The target is a DUF5050 domain-containing protein from Bacteroidota.

Target sequence: MKRIVFSIIVGFASVTAFAQSTSEAPIQNISTDSTVVYRLFATRNMYTFIKLNTRNGQMWQVQWGTESKYQYETTLSDISRVTKDEERNGRFFLYPTTNIYTFILLDQINGRVWQVQWSTKVNERIVDRIY

Starting minibinder sequence: SKAERLKKIRKEFKKKLRKIIRKLEKAIKKGESLEEVGFEAMDLGEDVGQKAKKIKDPQEALLYETLAIVFNLPPKKILKFSKEFLKILEEMDQ

Folding the sequences together gives this model.
Amino acid sequence: MKRIVFSIIVGFASVTAFAQSTSEAPIQNISTDSTVVYRLFATRNMYTFIKLNTRNGQMWQVQWGTESKYQYETTLSDISRVTKDEERNGRFFLYPTTNIYTFILLDQINGRVWQVQWSTKVNERIVDRIY
Amino acid sequence: SKAERLKKIRKEFKKKLRKIIRKLEKAIKKGESLEEVGFEAMDLGEDVGQKAKKIKDPQEALLYETLAIVFNLPPKKILKFSKEFLKILEEMDQ
């Protein structure tokens, strides 16, 4: 009884340490050039990227692999989050979270934020305003 | 009970880990690309990772999140860390 309970407690502590040491934030190479309109963000999965239109907040999920059947671009959000005259290079930016599938989209001018969830399954993609 | 539910989850995850380990080892032995198994792991990882967001119990959520982390790694790291996670789960069930 006590040995089994102690093993379970130590086990979950071990899982916590393992998960923390195994999870790494994606490395992003971000240009500071003011003419950049589109940015490509790495996810924690080597096969998946998010393409962002930094002017209006539209996003695509980009899948990659060495064979062509693994290579495609698909809509993550086709909604412009501003009017055309409000578009500015670098207005929108993506930040990874500790969750593999979740990013935060920030409007860097007025501070609006969205939860962005990517998925290979279209019906599991979410782009929801955070208030 | 919560303990019985967690034990059932650990049993299920050990099966998933053993299957992916075997597929990766088979592909390595044959000199084949690991990419197909990598995408299979990614799909399995999504199943558990999306469920983890809805789980209120911290210990249950931790198991789901941890498996999703492992299955989203590059394939050689999936092999290494699947073996490590499997060992932890086996020790918990002794």
């Amino acid at each position: 009884m006590k040995r089994i309970v102690f093993s379970i407690i130590v086990g979950f502590a071990s899982v916590t340490a393992f998960a923390q040491s195994t999870s790494e934030a994606p490395i992003q190479n971000i240009s500071t050039d003011s003419t950049v309109v589109y940015r490509l963000f790495a996810t924690r999965n080597m096969y998946t990227f998010i393409k962002l239109n930094t002017r209006n907040g539209q996003m695509w999920q980009v899948q990659w692999g060495t064979e062509s059947k693994y290579q495609y671009e698909t809509t993550l959000s086709d909604i412009s989050r501003v009017t055309k005259d409000e578009e500015r290079n670098g207005r929108f930016f993506l930040y990874p979270t500790t969750n593999i599938y979740t990013f935060i989209l920030l409007d860097q001018i007025n501070g609006r934020v969205w939860q962005v969830q990517w998925s290979t399954k279209v019906n599991e993609r979410i782009v929801d305003r955070i208030y | 009970s919560k303990a019985e539910r967690l034990k059932k989850i650990r049993k299920e995850f050990k099966k998933k880990l053993r299957k992916i380990i075997r597929k990766l080892e088979k592909a390595i032995k044959k000199g084949e690309s690991l990419e197909e198994v990598g995408f299979e792991a990614m799909d399995l990882g999504e199943d558990v990772g999306q469920k983890a967001k809805k789980i209120k119990d911290p210990q249950e959520a931790l198991l789901y999140e941890t498996l999703a982390i492992v299955f989203n790694l590059p394939p050689k790291k999936i092999l290494k860390f699947s073996k490590e996670f499997l060992k932890i789960l086996e020790e918990m069930d002794q």

All structures and mutation effects described here were computed, and none was measured in an experiment.

## Round 1: E46F+K53M

The binder's Glu46 hydrogen-bonded to the target's Tyr101, Ser119 and Thr120, and binder Lys53 to Thr102, Gln115 and Gln117. The prediction was that E46F+K53M would make the binder less potent than the starting design, which remained the template for further mutations.

Phe46 lay against target Tyr101, Gln117, Ser119 and Glu124 but kept only its backbone hydrogen bond, while Met53 just grazed target Asn99. Removing polar side chains from such a polar patch probably cost more than the ring's packing returned.

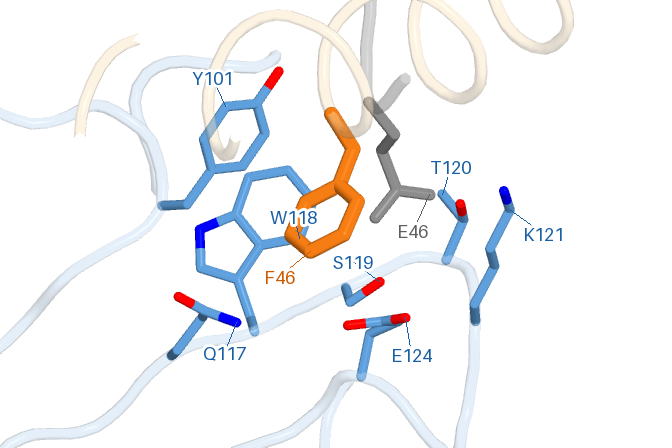
E46F (old side chain gray, new one orange) with target residues in blue, including Tyr101, Ser119 and Thr120. In every panel, a dashed line is a polar contact in that particular model; the text follows the consensus of the predictions, so the two can differ.

## Round 2: Q59E+I69A+F81K

Binder Gln59 touched target Phe12, Ile69 sat among target Ala19, Thr22, Ser23 and Ile100, and Phe81 met target Phe18 and Thr22. Predicted binding after Q59E+I69A+F81K was about the same, so the template stayed.

Glu59 kept its contact, Ala69 hardly reached the target, and Lys81 held on to Phe18 while hydrogen-bonding to target Ser21. Either the bulk of Ile69 was dispensable or the other mutations offset its loss.

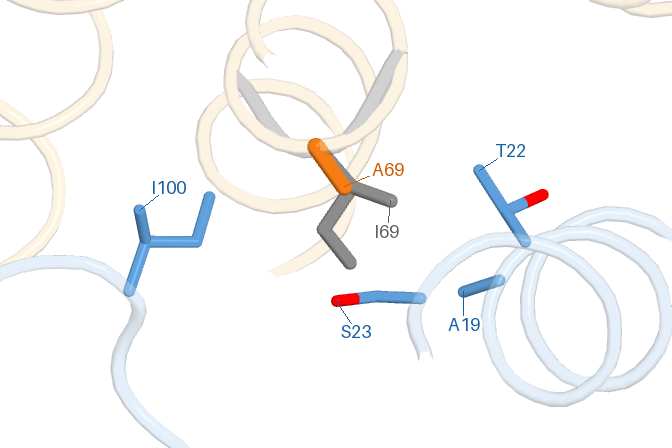
I69A beside target Ala19, Thr22, Ser23 and Ile100.

## Round 3: E46D+K53M

On the binder's second helix, Glu46 bonded to the target's Ser119 and Thr120 loop, and Lys53 reached target Thr102, Gln115 and Gln117. The E46D+K53M change was predicted to help binding, and this design became the template.

Asp46 kept hydrogen bonds to that loop and added a salt bridge to target Lys121, while binder Asp43 also engaged Thr120 and Lys121. Met53 settled against target Tyr101 and Gln117. Because round 1 also carried Met53, aspartate evidently suited position 46 better than phenylalanine, probably because a short carboxylate complements the loop's hydrogen-bond donors.

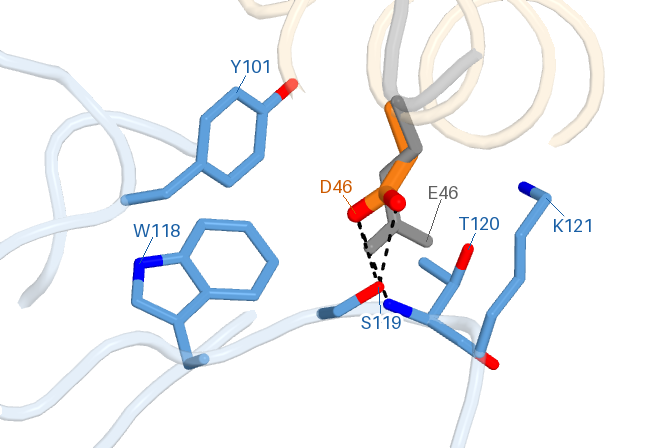
E46D beside target Tyr101, Ser119, Thr120 and Lys121.

## Round 4: F39I+D43Y+A68G

Binder Phe39 rested on target Tyr47, Gly65 and Tyr70, Asp43 bonded to target Thr120 and Lys121, and Ala68 skimmed target Ile100 and Tyr101. Against the template, the computed outcome for F39I+D43Y+A68G was a wash, and the mutations were dropped.

Ile39 still reached Tyr47 and Tyr70, suggesting that an aliphatic side chain can serve there. Tyr43 gave up the salt bridge but hydrogen-bonded to target Tyr72, possibly an even trade. Gly68 stayed marginal.

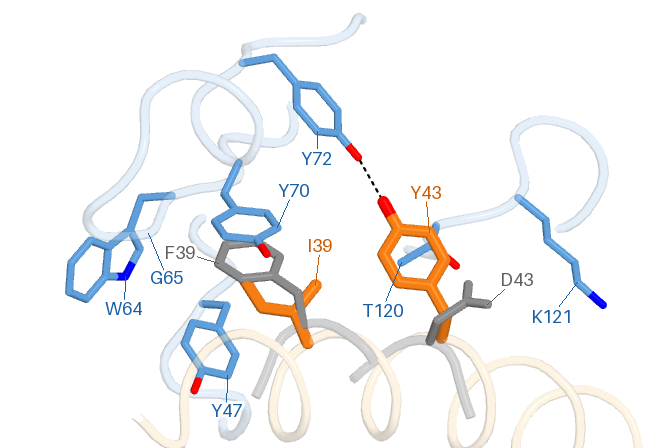
F39I+D43Y near target Tyr47, Tyr70, Tyr72 and Thr120.

## Round 5: D46E+K54Y+L73V

Binder Asp46 held the target loop from Ser119 to Lys121, Lys54 paired with target Glu124, and Leu73 touched target Thr22. D46E+K54Y+L73V was expected to leave the binder less potent than the template and was not kept.

Glu46 retained the loop bonds but sat close to the like charge of Glu124. Tyr54 exchanged its salt bridge for a hydrogen bond to target Gln115, and Val73 almost lost Thr22. Charge repulsion and thinner packing could both have contributed.

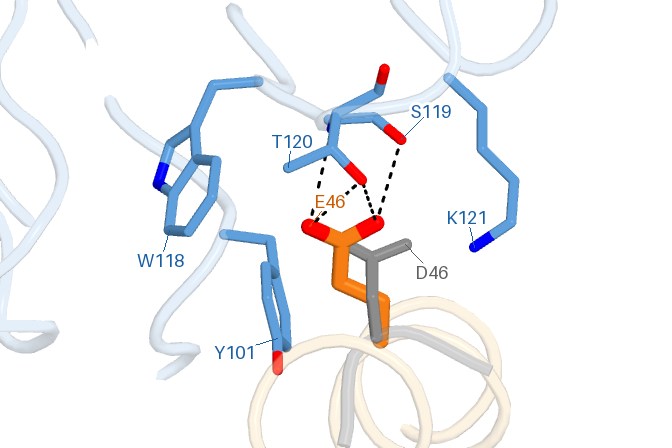
D46E beside target Tyr101, Ser119, Thr120 and Lys121.

## Round 6: F39M+N72D+E84D

Binder Phe39 lay against target Tyr47 and Tyr70, Asn72 hydrogen-bonded to target Asn45 and Tyr101, and Glu84 touched target Phe18. Modelled binding after F39M+N72D+E84D was much weaker, leaving the template unchanged.

Met39 kept the tyrosine contacts, but Asp72 lost the bond to Tyr101 and Asp84 left Phe18. A plausible culprit was Asp72, which put a charge against the target's hydrophobic Ile100, although its effect was not isolated.

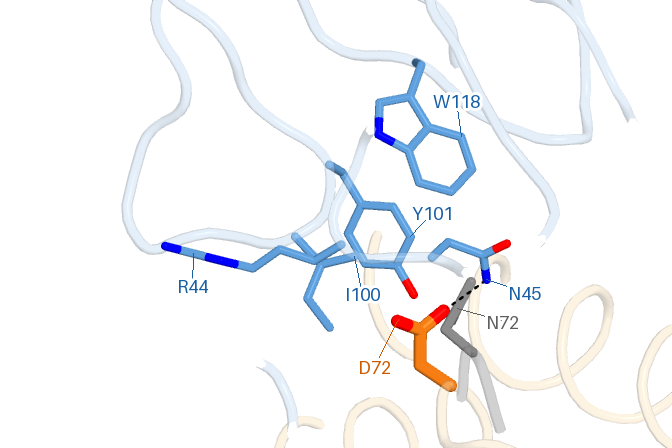
N72D among target Asn45, Ile100 and Tyr101.

## Round 7: G38A+F81K+F85Y

Binder Gly38 brushed target Tyr47. On the binder's fourth helix, Phe81 covered target Phe18 and Thr22, and Phe85 covered target Val15 and Phe18. The G38A+F81K+F85Y change helped predicted binding, and all three mutations entered the template.

Each new residue kept its predecessor's partners, while binder Phe39 shifted from target Gly65 to Gln63. These contacts did not explain the gain. Alanine may have steadied the second helix, since it favors helical structure more than glycine does.

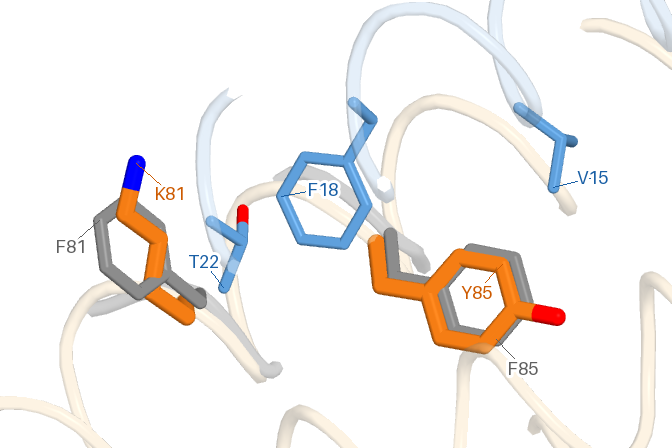
F81K+F85Y beside target Val15, Phe18 and Thr22.

## Round 8: D46S+I69R+K76R

Binder Asp46 nestled against target Tyr101, Ser119 and Thr120, and Ile69 against target Ala19, Thr22, Ser23 and Ile100. Binder Lys76 had no lasting partner. The predicted outcome for D46S+I69R+K76R was a large loss, so the template stood.

Ser46 lost the aspartate's packing and its Ser119 bond. Arg69 reached the backbone of target Thr98 but abandoned Ala19, Thr22 and Ser23, and Arg76 stayed unengaged. The damage probably came from position 46, position 69 or both.

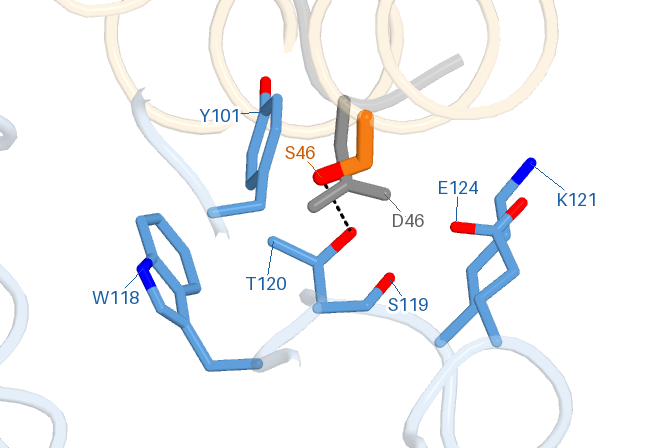
D46S near target Tyr101, Ser119, Thr120 and Glu124.

## Round 9: F39K+I69K+Y85I

Binder Phe39 contacted target Tyr47, Gln63 and Tyr70, Ile69 spanned target Ala19, Thr22, Ser23 and Ile100, and Tyr85 met target Val15 and Phe18. F39K+I69K+Y85I was predicted to render the binder far less potent and was discarded.

Lys39 kept the tyrosines and bonded to the backbone of target Trp64, but Lys69 retained only Ile100, and Ile85 only Val15. As in round 8, a long, positive residue at 69 let go of the target's helix, suggesting a poor match for this partly hydrophobic spot.

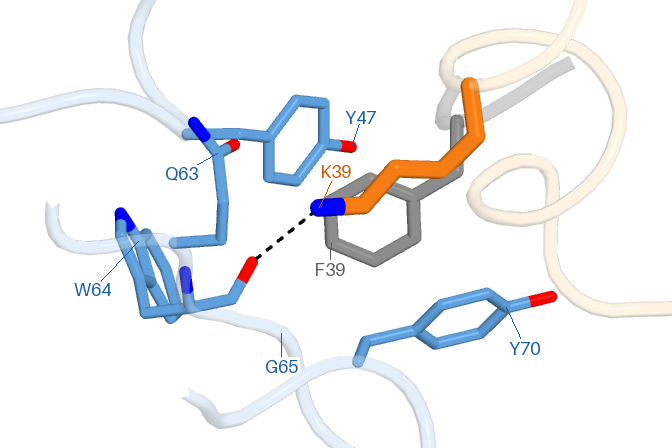
F39K beside target Tyr47, Gln63, Trp64 and Tyr70.

## Round 10: M53I+L63W+N72V

Binder Met53 leaned on target Tyr101 and Gln117, Leu63 touched target Phe12, and Asn72 bonded to target Asn45 and Tyr101. Computed binding after M53I+L63W+N72V was much weaker, and the template was retained.

Ile53 moved to target Asn99 and Trp63 to target Val15. Val72 fitted against target Arg44, Asn45 and Ile100, but its side chain could not hydrogen-bond. Together with round 6, this pointed to a need for the amide at 72, though other mutations were present both times.

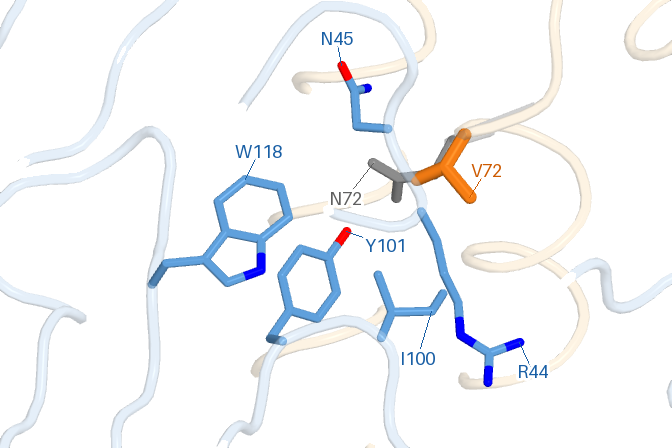
N72V among target Arg44, Asn45, Ile100 and Tyr101.

## Round 11: L6I+M92A

Near the binder's two ends, Leu6 touched target Phe12, and Met92 touched target Ile8, Gly11 and Phe12. The L6I+M92A change was roughly neutral for predicted binding and was not carried forward.

Ile6 kept Phe12, whereas Ala92 made no consistent contact. This end of the target's helix seemed to contribute little, although a new contact between binder Leu63 and target Val15 may have compensated.

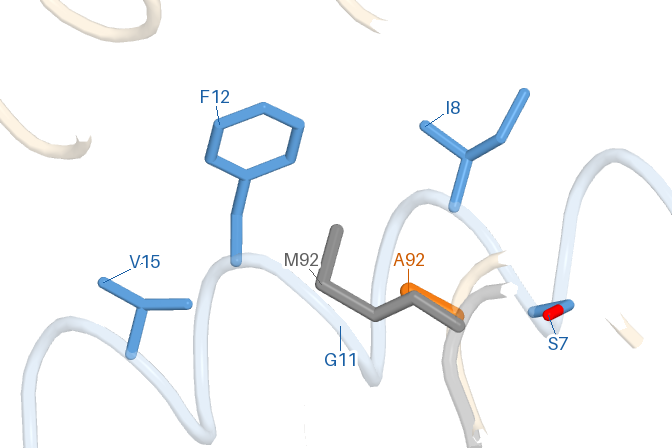
M92A near target Ile8, Gly11 and Phe12.

## Round 12: D47N+E84D

Binder Asp47 only grazed target Lys121, while Glu84 rested on target Phe18. Compared with the template, the modelled outcome for D47N+E84D was a wash, and neither mutation was adopted.

Asn47 and Asp84 made the same contacts as before, so neither the charge at 47 nor the length at 84 appeared important. That also made E84D a less likely cause of the loss in round 6.

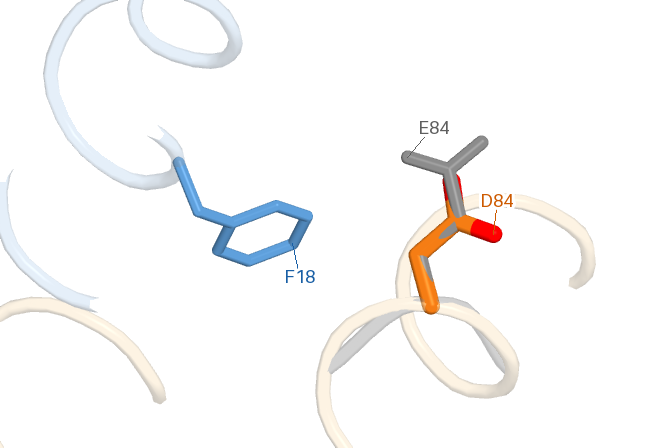
E84D beside target Phe18.

## Round 13: D46H+M53Q

Binder Asp46 hydrogen-bonded to target Tyr101, Ser119 and Thr120, and Met53 covered target Tyr101 and Gln117. By prediction, D46H+M53Q made the binder far less potent than the template, which stayed in place.

His46 bonded to Ser119 and target Glu124 but lost Thr120. Gln53 swapped its packing for hydrogen bonds to target Asn99 and Gln117. The new bonds apparently could not replace the close fit of aspartate, methionine or both.

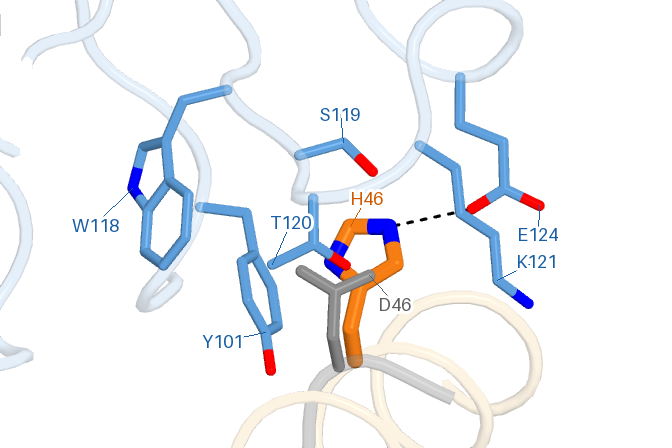
D46H near target Tyr101, Ser119, Thr120 and Glu124.

## Round 14: L63T+I69V

On the binder's third helix, Leu63 met target Phe12, and Ile69 met target Ala19, Thr22, Ser23 and Ile100. Expected binding after L63T+I69V was about the same, so the template did not change.

Thr63 scarcely reached Phe12, and Val69 kept every partner except Ala19. As with alanine in round 2, position 69 seemed to tolerate a smaller nonpolar residue.

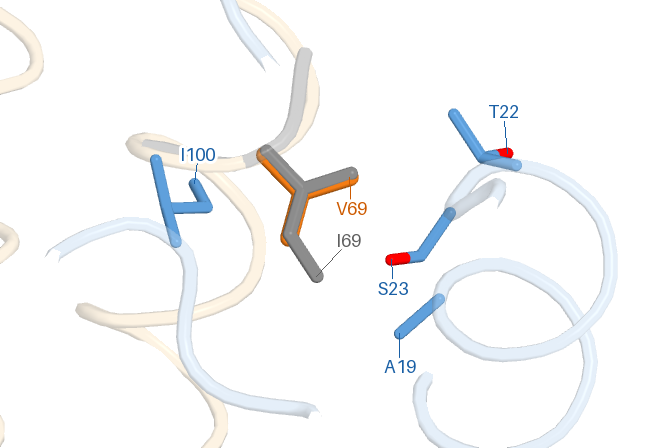
I69V beside target Ala19, Thr22, Ser23 and Ile100.

## Round 15: Q50S+K81T+Y85F

Binder Gln50 hydrogen-bonded to target Gln117 and the Trp118 backbone, and touched Glu124. Binder Lys81 and Tyr85 shared target Phe18, also reaching Thr22 and Val15 respectively. The Q50S+K81T+Y85F change hurt predicted binding badly and was set aside.

Ser50 kept only Glu124, Thr81 lost Thr22, and Phe85 packed as before. Binder Lys54 also lost its salt bridge. Serine was probably too short to make the glutamine's bonds, though the other mutations may share the blame.

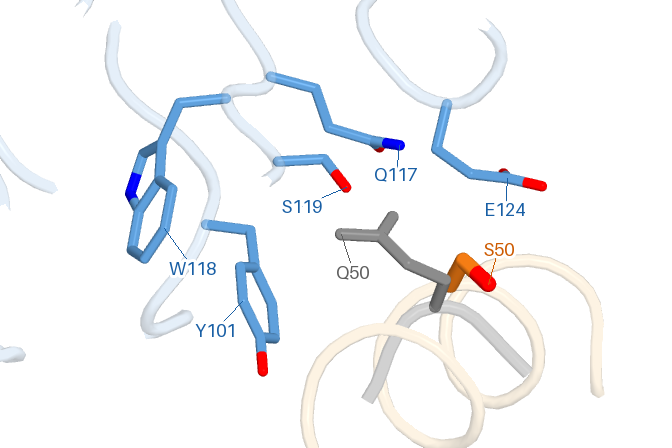
Q50S near target Gln117, Trp118 and Glu124.

## Round 16: F39S+E65I

Binder Phe39 sat against target Tyr47, Gln63 and Tyr70, while binder Glu65 had no regular partner. The computed outcome for F39S+E65I was a loss relative to the template, and both mutations were dropped.

Ser39 reached only Tyr70, and Ile65 brushed target Asn99. The likeliest reason was that serine left this aromatic patch poorly covered.

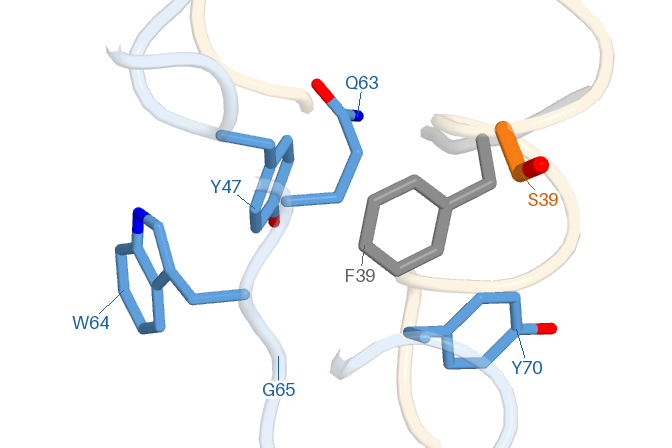
F39S beside target Tyr47, Gln63 and Tyr70.

## Round 17: A38G+G45A+D46S

Binder Ala38 skimmed target Tyr47, the backbone of Gly45 bonded to target Tyr101, and Asp46 fitted against Tyr101, Ser119 and Thr120. A38G+G45A+D46S was predicted to make the binder less potent and was not kept.

Gly38 and Ala45 preserved the old contacts. Ser46 hydrogen-bonded to target Ser119, Thr120 and Glu124 but lost its packing, while Glu124 parted from binder Lys54 and sat near the like-charged binder Asp47. The same charge rearrangement accompanied D46S in round 8, which cast suspicion on the serine.

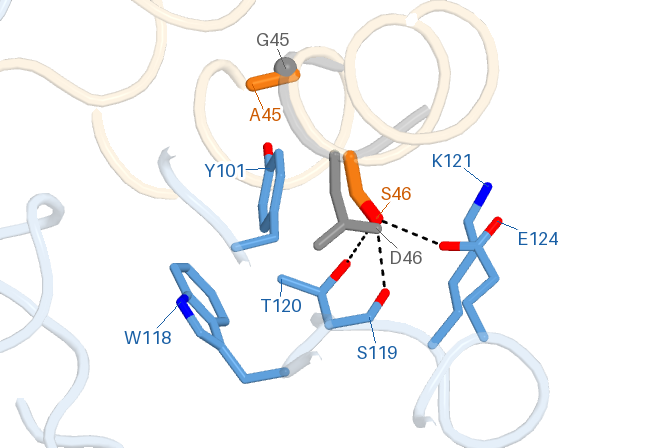
G45A+D46S near target Tyr101, Ser119, Thr120 and Glu124.

## What the target wants

The best design came from round 7. It carried G38A+E46D+K53M+F81K+F85Y and was predicted to bind far better than the start, with a confidently modelled interface.

Final sequence: SKAERLKKIRKEFKKKLRKIIRKLEKAIKKGESLEEVAFEAMDLGDDVGQKAMKIKDPQEALLYETLAIVFNLPPKKILKKSKEYLKILEEMDQ

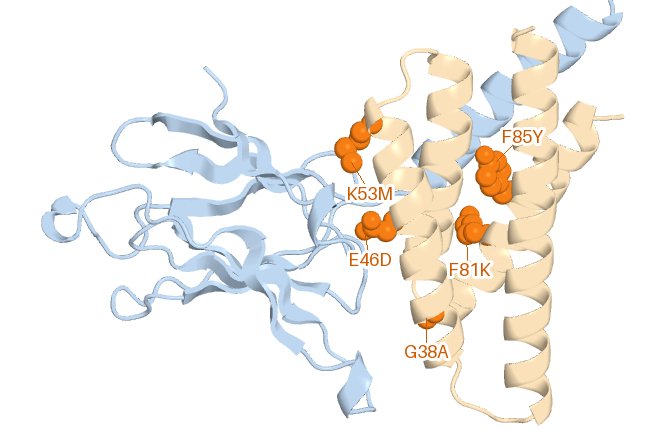
The final complex, with the target pale blue, the binder pale orange and the mutated side chains as orange spheres.

The predictions favored a precise polar fit around the target's Tyr101 and its stretch from Gln117 to Glu124. On the binder, that meant a short carboxylate at 46, glutamine at 50, methionine at 53, a lysine at 54 to pair with target Glu124, and asparagine at 72 to link target Asn45 and Tyr101. Every replacement of these residues in a template came with weaker predicted binding, though always alongside other mutations.

They also favored nonpolar packing: phenylalanine or isoleucine at binder position 39 for target Tyr47 and Tyr70, and isoleucine or a smaller nonpolar residue at 69. Lys81 and Tyr85 covered target Phe18, but their benefit could not be separated from that of Ala38. Binder positions 47, 63, 84 and 92 looked forgiving.

The predictions argued against aromatic residues or serine at 46, long positive side chains at 69, serine at 39 or 50, and giving up the amide at 72.